Designing a minibinder against RimM

Target, the bacterial ribosome maturation factor RimM: MADRSPAAKSEASTEEVPLGHVVGIFGVTGEVRLHLYNRESDLLRVSRLVSLTSPQGERREAKVIARSGAGGRVLCRIDGVTDRDAAAALRDWKIAIHPSQLPPPPPGEYYHRDLIGLAVTTASGQALGRVTEIQDAGEVDVWVVHDGVEERFIPAIAAYVLNVDVPAGQVTVADRCASTS

Starting binder, 75 residues: MMTFREFMRKQFELARKAKEDRSIYREAAREVYDMLKESEDSFSASQLDNAMELFIIKFNAAGMSKEEILELFRQ

The two are predicted to dock like this:
């Protein structure tokens, strides 16, 4: 843990979730066109606080809201950007969102980044370590759990993952998961 | 010699491909089984149990019946 940054470990150089970047302007009232890395995302269809980073590293925060334009364009209004010159200045700026600004997932679903670091215990109370990785393995994700010595691979199905409590930082798994230690 | 982590990643990859193309799932499952048999002396009993459990779960989820999966173990 860094002295000034106790977040989860000398960790990721950024905790923000990249969303895309500004590709150009639209109109004369300050809208920009965005390229979103996830083209199916509707995250910005509601006003949200995001960070904007220039190619030179200048950062600012702003509330933004996007809409669909003709031809599948993503058009974005950025608070404080009200004319064409201001919009043009944002060309090539990257847009990202802090995880705290993400909507909660539907019940029973979880963001993978929220699962990393959760403490894993069996139903009988045996500690197995922490989730270090989620492997996308087709129909069934596999959670990698590491106790500092060895890894365990737990299929993410109800028979094995009994309870996930992200706010408490805990996952309860079936006792059979301990037999792999 | 394949490490346990490398084996598990290959197993997951083969199961994913078999879900995308069911015509190969018997071959993919056989490949996983063969790799497991080739490595079984290198893995702990707990690792072998974990690998076998995941093999059954993942290929069953990909559409291979439990009977078909178990047939490989009878060899």
């Amino acid at each position: 843990m860094a002295d000034r940054s106790p977040a989860a470990k000398s960790e990721a150089s950024t905790e923000e979730v990249p969303l895309g970047h500004v590709v150009g302007i639209f109109g004369v009232t300050g809208e920009v066109r965005l390229h979103l890395y996830n083209r199916e995302s509707d995250l910005l269809r509601v006003s949200r606080l995001v960070s904007l980073t220039s190619p030179q590293g200048e950062r600012r925060e702003a509330k933004v809201i996007a809409r669909s334009g003709a031809g599948g364009r993503v058009l974005c209004r950025i608070d404080g950007v009200t004319d064409r010159d201001a919009a043009a200045a944002l060309r090539d700026w990257k847009i990202a969102i802090h995880p705290s600004q993400l909507p909660p997932p539907p019940p029973g679903e979880y963001y993978h980044r929220d699962l990393i670091g959760l403490a894993v215990t069996t139903a009988s109370g045996q500690a197995l370590g922490r989730v270090t990785e989620i492997q996308d393995a087709g129909e069934v994700d596999v959670w990698v759990v590491h106790d500092g010595v060895e890894e365990r691979f737990i299929p993410a199905i109800a028979a094995y993952v009994l309870n996930v409590d992200v706010p408490a930082g805990q996952v309860t798994v079936a006792d059979r998961c301990a037999s792999t230690s | 010699m394949m490490t346990f982590r490398e084996f598990m990643r290959k197993q997951f990859e083969l199961a994913r491909k078999a879900k995308e193309d069911r015509s190969i799932y018997r071959e993919a499952a056989r490949e996983v089984y063969d790799m497991l048999k080739e490595s079984e002396d290198s893995f702990s009993a707990s690792q072998l149990d974990n690998a076998m459990e995941l093999f059954i779960i993942k290929f069953n989820a990909a559409g291979m019946s439990k009977e078909e999966i178990l047939e490989l173990f009878r060899q």

The site lay near RimM's C-terminus, on strands carrying Glu133, Gln135, Ala137, Val142, Glu151, Phe153 and Pro155, with loop residues such as Glu139 and Tyr160 nearby. The binder met it with its first and third helices. All structures and binding effects here were computed and would need confirming by experiment. Each candidate was built on, and compared with, the best design so far, called the reference.

The first candidate changed lysine 19 to alanine and asparagine 50 to lysine. Lys19 had formed a salt bridge with RimM's Glu139, while Asn50 hydrogen-bonded to the backbone of RimM's Phe153 and lay against Thr180. In the prediction, the binder appeared to bind less tightly, and the reference stayed. No reliable binding arrangement emerged. Losing either polar contact could have been responsible.

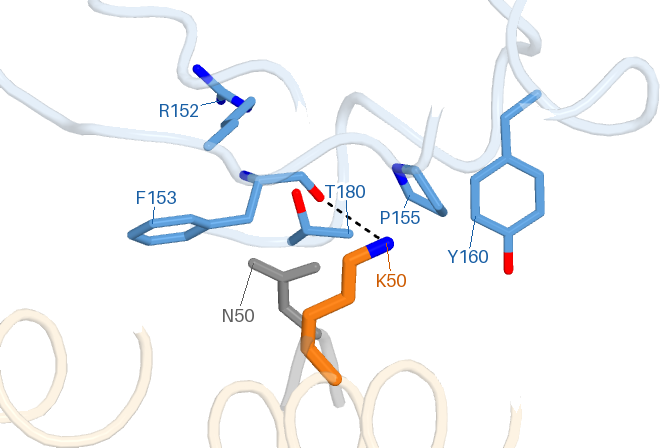
Asparagine 50 to lysine near RimM's Phe153 and Thr180, with the old side chain gray, the new one orange and target residues blue. Here and below, any dashes link polar atoms that lie close in one sampled model; the discussion ignores those that don't recur across predictions.

Lysine 58, in helix 3, was changed to arginine. The lysine had rested on the target's Ala137 and hydrogen-bonded to the backbone there and at Val140. The binder was expected to bind about as tightly, so the mutation was not kept. Arginine only grazed these residues and Val142, suggesting that the hydrogen bonds contributed little.

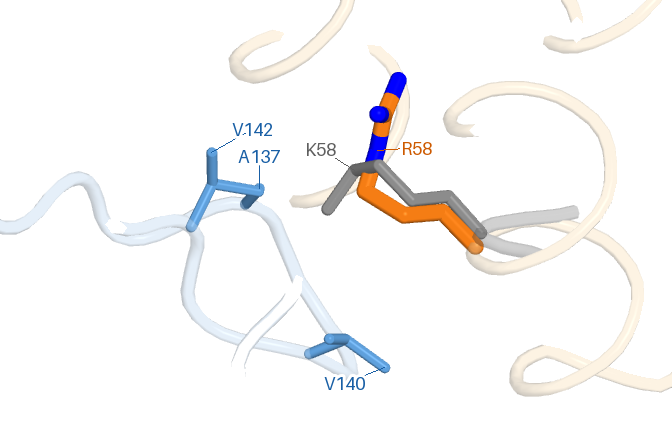
Lysine 58 to arginine, with RimM's Ala137, Val140 and Val142.

Next came methionine 8 to phenylalanine, at a helix 1 position that leaned on the target's Phe153. This lowered predicted affinity and was dropped. The complex could not be modelled with confidence; a rigid ring may have fitted poorly where flexible methionine had sat.

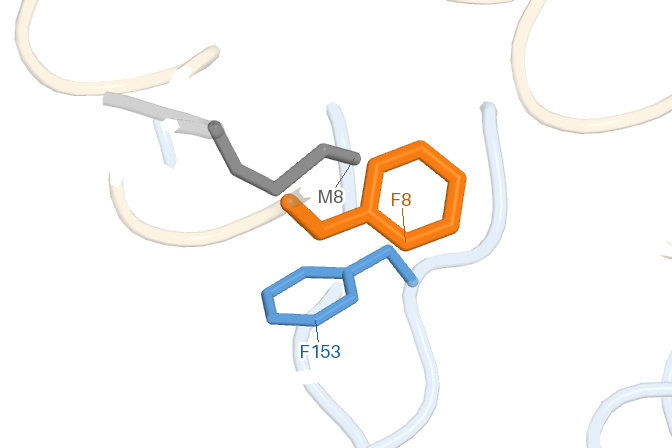
Methionine 8 to phenylalanine, beside RimM's Phe153.

Another candidate changed methionine 8 to lysine, at the same contact with RimM's Phe153. Computed binding was weaker, again without a dependable arrangement, and methionine stayed. Lysine is flexible but charged, so the two results suggested a need for both pliability and a nonpolar tip.

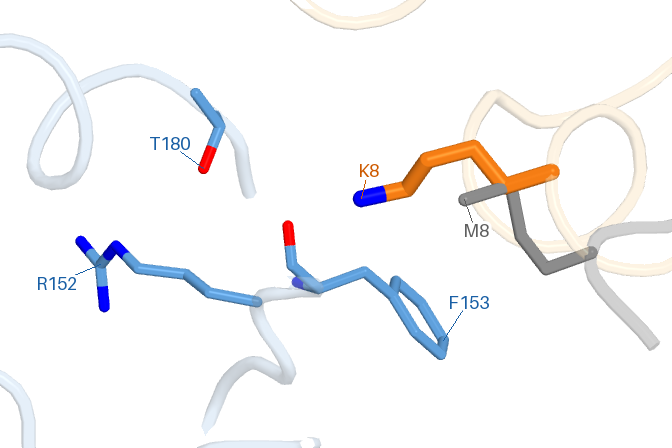
Methionine 8 to lysine, with RimM's Arg152, Phe153 and Thr180.

Two helix 3 mutations followed, serine 46 to glycine and isoleucine 57 to valine. Ser46 had contacted the target's Thr180, and Ile57 its Pro155 and Tyr160. The modelled interaction gained strength, and this candidate became the reference. Val57 kept both partners, Gly46 only brushed RimM's Ser179 and Thr180, and the binder's Arg16 came to rest on RimM's Ala137. Smaller side chains may have let the binder settle better, though neither mutation could be credited alone.

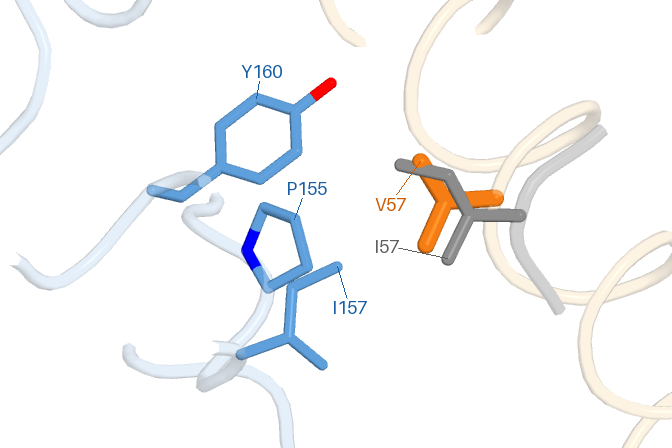
Isoleucine 57 to valine, with RimM's Pro155, Ile157 and Tyr160.

Phenylalanine 12 to tyrosine was paired with alanine 62 to arginine. Phe12 had nestled among the target's Gln135, Ala137, Val142 and Phe153, whereas Ala62 scarcely reached its Glu139. With both applied, predicted binding fell sharply, and the pair was discarded. No trustworthy arrangement was found. A hydroxyl in that largely nonpolar hollow was a plausible cause, but the arginine could also have contributed.

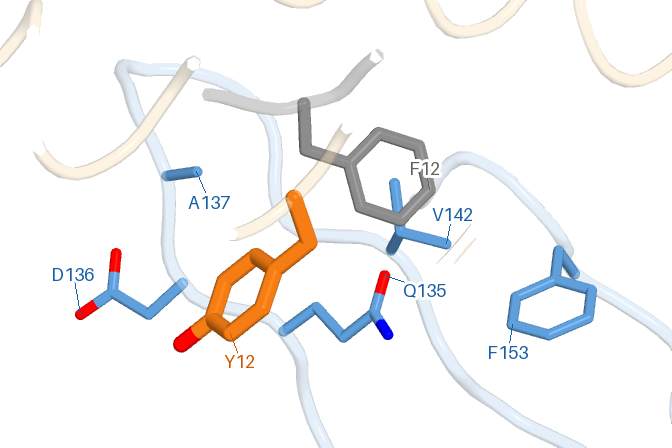
Phenylalanine 12 to tyrosine, among RimM's Gln135, Ala137, Val142 and Phe153.

Arginine 22 to lysine altered a binder loop residue that formed a salt bridge with the target's Glu139 in the reference. The modelled binder appeared to bind about as tightly, and arginine was retained. Lysine made the same bridge, so either positive group seemed to serve.

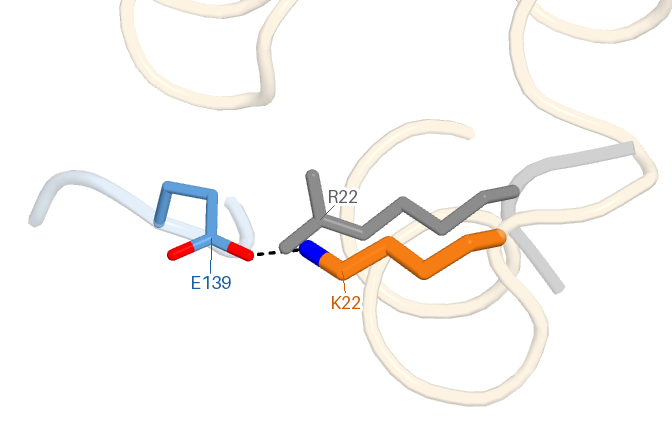
Arginine 22 to lysine, beside RimM's Glu139.

Phenylalanine 12 to leucine was combined with glutamate 53 to tyrosine. Phe12 had filled the hollow by RimM's Val142 and Phe153, and Glu53 had lain against RimM's Tyr160 and hydrogen-bonded to it. The binder was expected to bind far less tightly, and neither mutation was kept. Its placement became uncertain. Leucine may have underfilled the hollow, or the new tyrosine may have crowded the target.

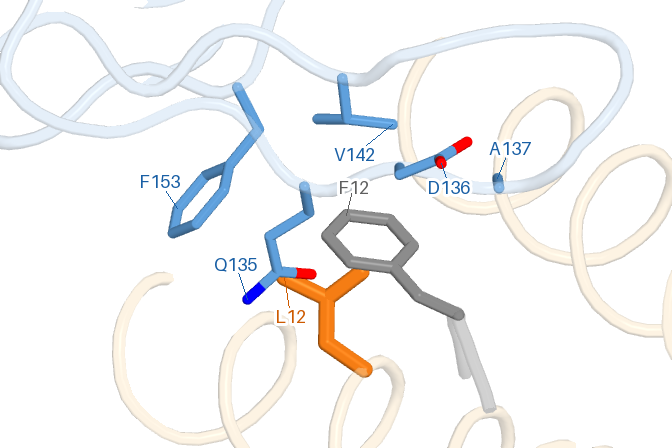
Phenylalanine 12 to leucine, among RimM's Gln135, Ala137, Val142 and Phe153.

Alanine 62 to leucine enlarged a residue that had hardly touched the target's Glu139. Predicted affinity was essentially unchanged, and so was the reference. Leucine did reach Glu139, but a nonpolar contact with a charged loop residue probably offered little.

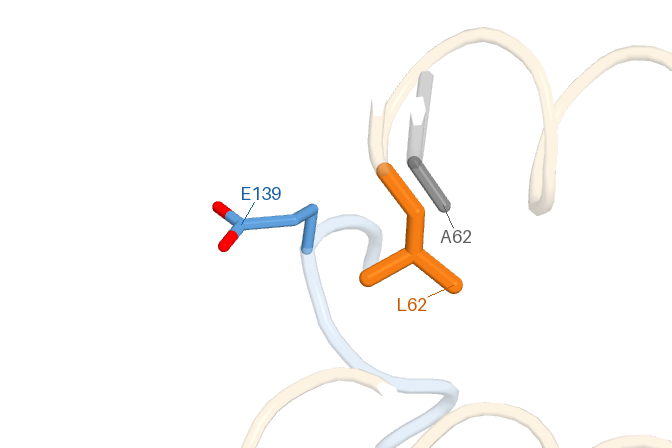
Alanine 62 to leucine, beside RimM's Glu139.

Arginine 5 to glutamate reversed a helix 1 charge that had formed salt bridges with the target's Glu133 and Glu151. Computed binding was weaker, so arginine stayed. The bridges were gone and the new glutamate sat close to Glu151, where like charges presumably repelled.

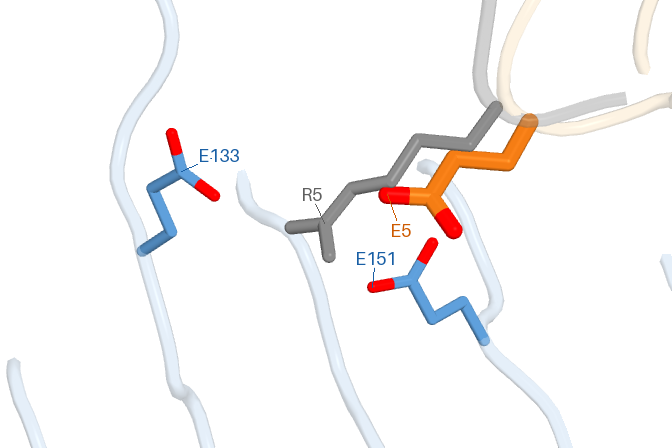
Arginine 5 to glutamate, with RimM's Glu133 and Glu151.

Phenylalanine 12 to tyrosine returned, now with aspartate 49 to glutamate. Phe12 had occupied its hollow, while Asp49 only skimmed the target's Ser179. The predicted interaction lost strength, and the reference stood. The binder shifted, leaving Tyr12 against only RimM's Gln135 and Glu49 without a steady partner. Binder residues Arg9 and Lys19 gained salt bridges to RimM's Glu151 and Asp136 respectively, and Lys58 a hydrogen bond to Gln135, but Arg16 lost its hold on Asp136 and Ala137. The new polar contacts apparently did not make up for the lost packing.

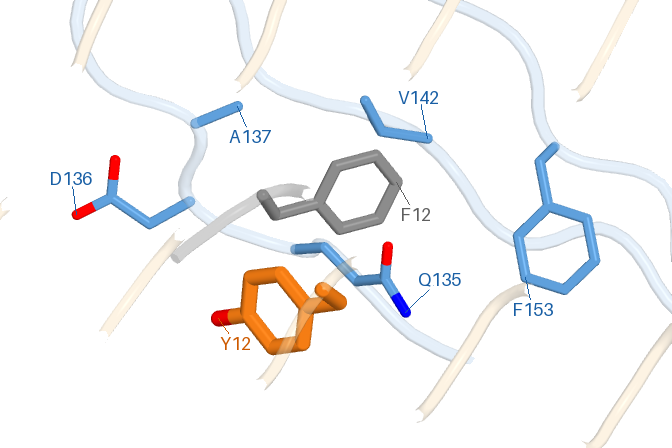
Phenylalanine 12 to tyrosine, with RimM's Gln135, Asp136, Ala137, Val142 and Phe153.

Arginine 9 to leucine replaced a helix 1 residue that had made only glancing contact with the target's Glu133 and Gln135. Predicted binding went up, making this the new reference. Leucine lay against Gln135, probably covering the nonpolar stretch of that side chain better than a long, mobile arginine had.

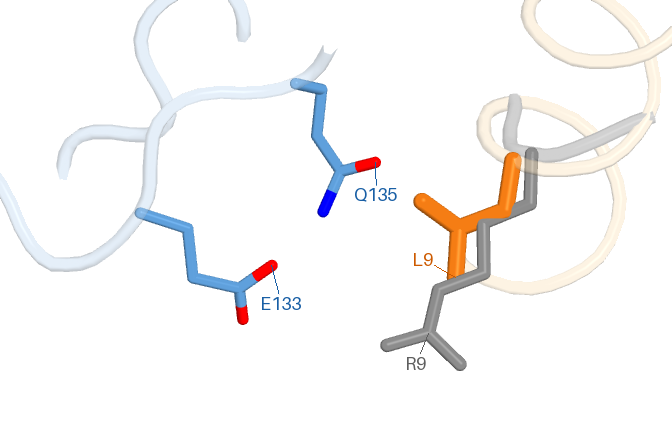
Arginine 9 to leucine, with RimM's Glu133 and Gln135.

Phenylalanine 12 to tyrosine was then tried alone, at the contact with RimM's Gln135, Ala137, Val142 and Phe153. In the prediction, the binder appeared to bind much less tightly, and phenylalanine stayed. No convincing arrangement was obtained. A single added hydroxyl was enough, which suggested, in line with the earlier tyrosine and leucine candidates, a hollow closely matched to phenylalanine.

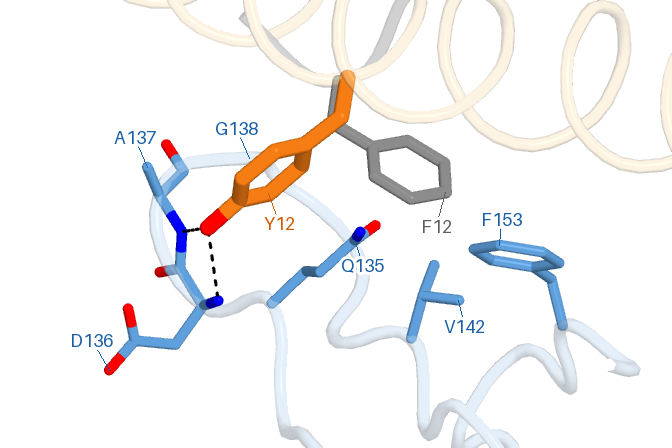
Phenylalanine 12 to tyrosine, with RimM's Gln135 through Gly138, Val142 and Phe153.

Glutamate 53 to glycine was combined with alanine 62 to leucine. In this reference, Glu53 hydrogen-bonded to the target's Tyr160 and formed a salt bridge with its Arg176, while Ala62 lay just within reach of Glu139. The binder was expected to bind about as tightly, and the pair was not adopted. Gly53 hardly met Tyr160, Leu62 rested on Glu139, and the binder's Val57 gained contact with RimM's Ile157. Either the glutamate's bonds mattered little or the new packing offset their loss.

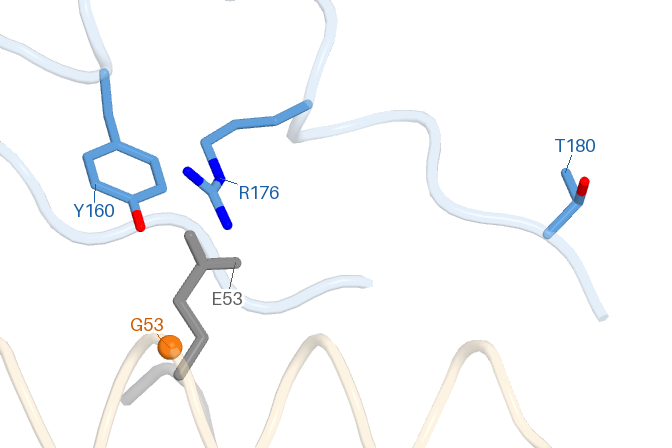
Glutamate 53 to glycine, with RimM's Tyr160, Arg176 and Thr180.

Lysine 58 to valine changed a residue that by then only leaned on the target's Ala137. It raised predicted affinity and was carried forward. Valine kept that contact, although the binder's Arg22 lost its salt bridge to RimM's Glu139. The contacts alone did not explain the gain; a compact nonpolar group may have suited alanine better than the long, charged lysine or arginine.

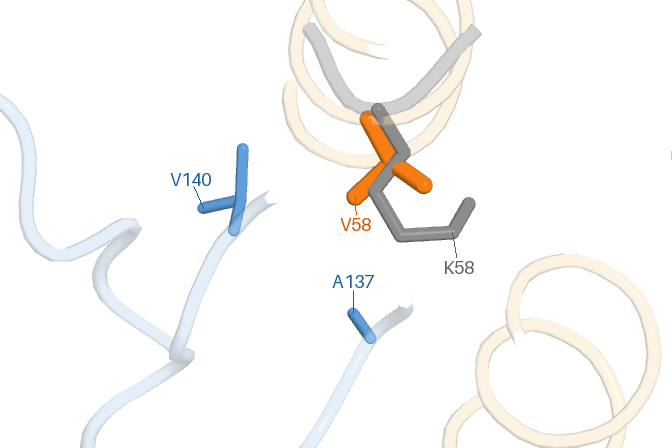
Lysine 58 to valine, with RimM's Ala137 and Val140.

Aspartate 49 to arginine came with leucine 54 to valine. Asp49 had brushed the target's Ser179 and Ser181, and Leu54 had covered its Val142, Phe153 and Pro155. Computed binding was about the same, so the reference held. Arg49 hydrogen-bonded to the backbone of both serines, while Val54 no longer reached Val142. The binder's Arg22 regained RimM's Glu139, and Val57 touched RimM's Ile157. Gains at the edge may have balanced thinner packing in the middle.

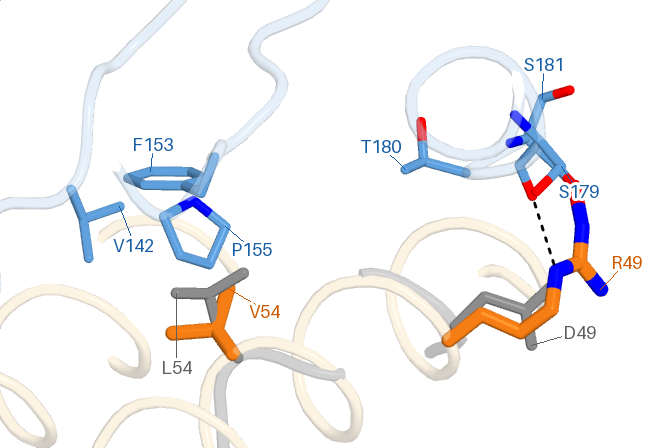
Leucine 54 to valine and aspartate 49 to arginine, with RimM's Val142, Phe153, Pro155 and Ser179 through Ser181.

The best design overall carried arginine 9 to leucine, serine 46 to glycine, isoleucine 57 to valine and lysine 58 to valine. Its interface was modelled with confidence, and it was predicted to bind far better than the starting binder.

Final sequence: MMTFREFMLKQFELARKAKEDRSIYREAAREVYDMLKESEDSFSAGQLDNAMELFIVVFNAAGMSKEEILELFRQ

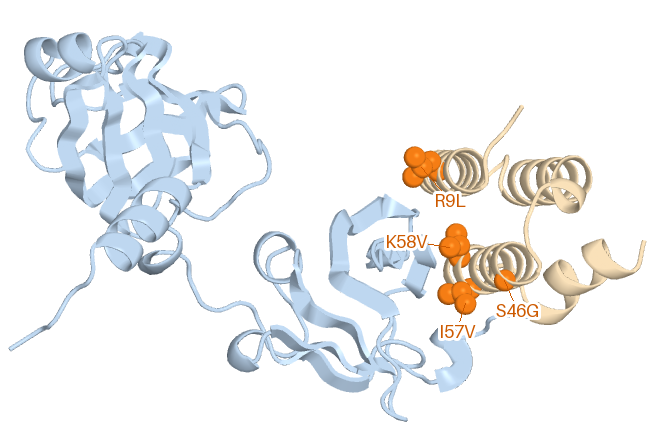
The final complex, with RimM pale blue, the binder pale orange and side chains that differ from the start as orange spheres.

The predictions favored a closely fitted nonpolar core. The binder's Phe12 filled the hollow formed by RimM's Gln135, Ala137, Val142 and Phe153, with Phe4, Met8 and Leu54 also covering Phe153. Modest aliphatic side chains suited the surroundings: binder Leu9 on RimM's Gln135, Val58 on Ala137, and Val57 on Pro155 and Tyr160, the last tested only together with Gly46.

Around that core, the predictions favored a positive residue at binder position 5, facing RimM's Glu133 and Glu151. The binder's Arg16, Lys19 and Asn50 hydrogen-bonded to the target backbone at Asp136, Gly138 and Phe153 respectively, though none was tested alone. Binder positions 22 and 62 tolerated lysine and leucine, and Glu53 seemed less essential than its contacts implied. The changes to avoid were tyrosine at 12, a ring or a positive charge at 8, a negative charge at 5, and replacing Lys19 and Asn50 together.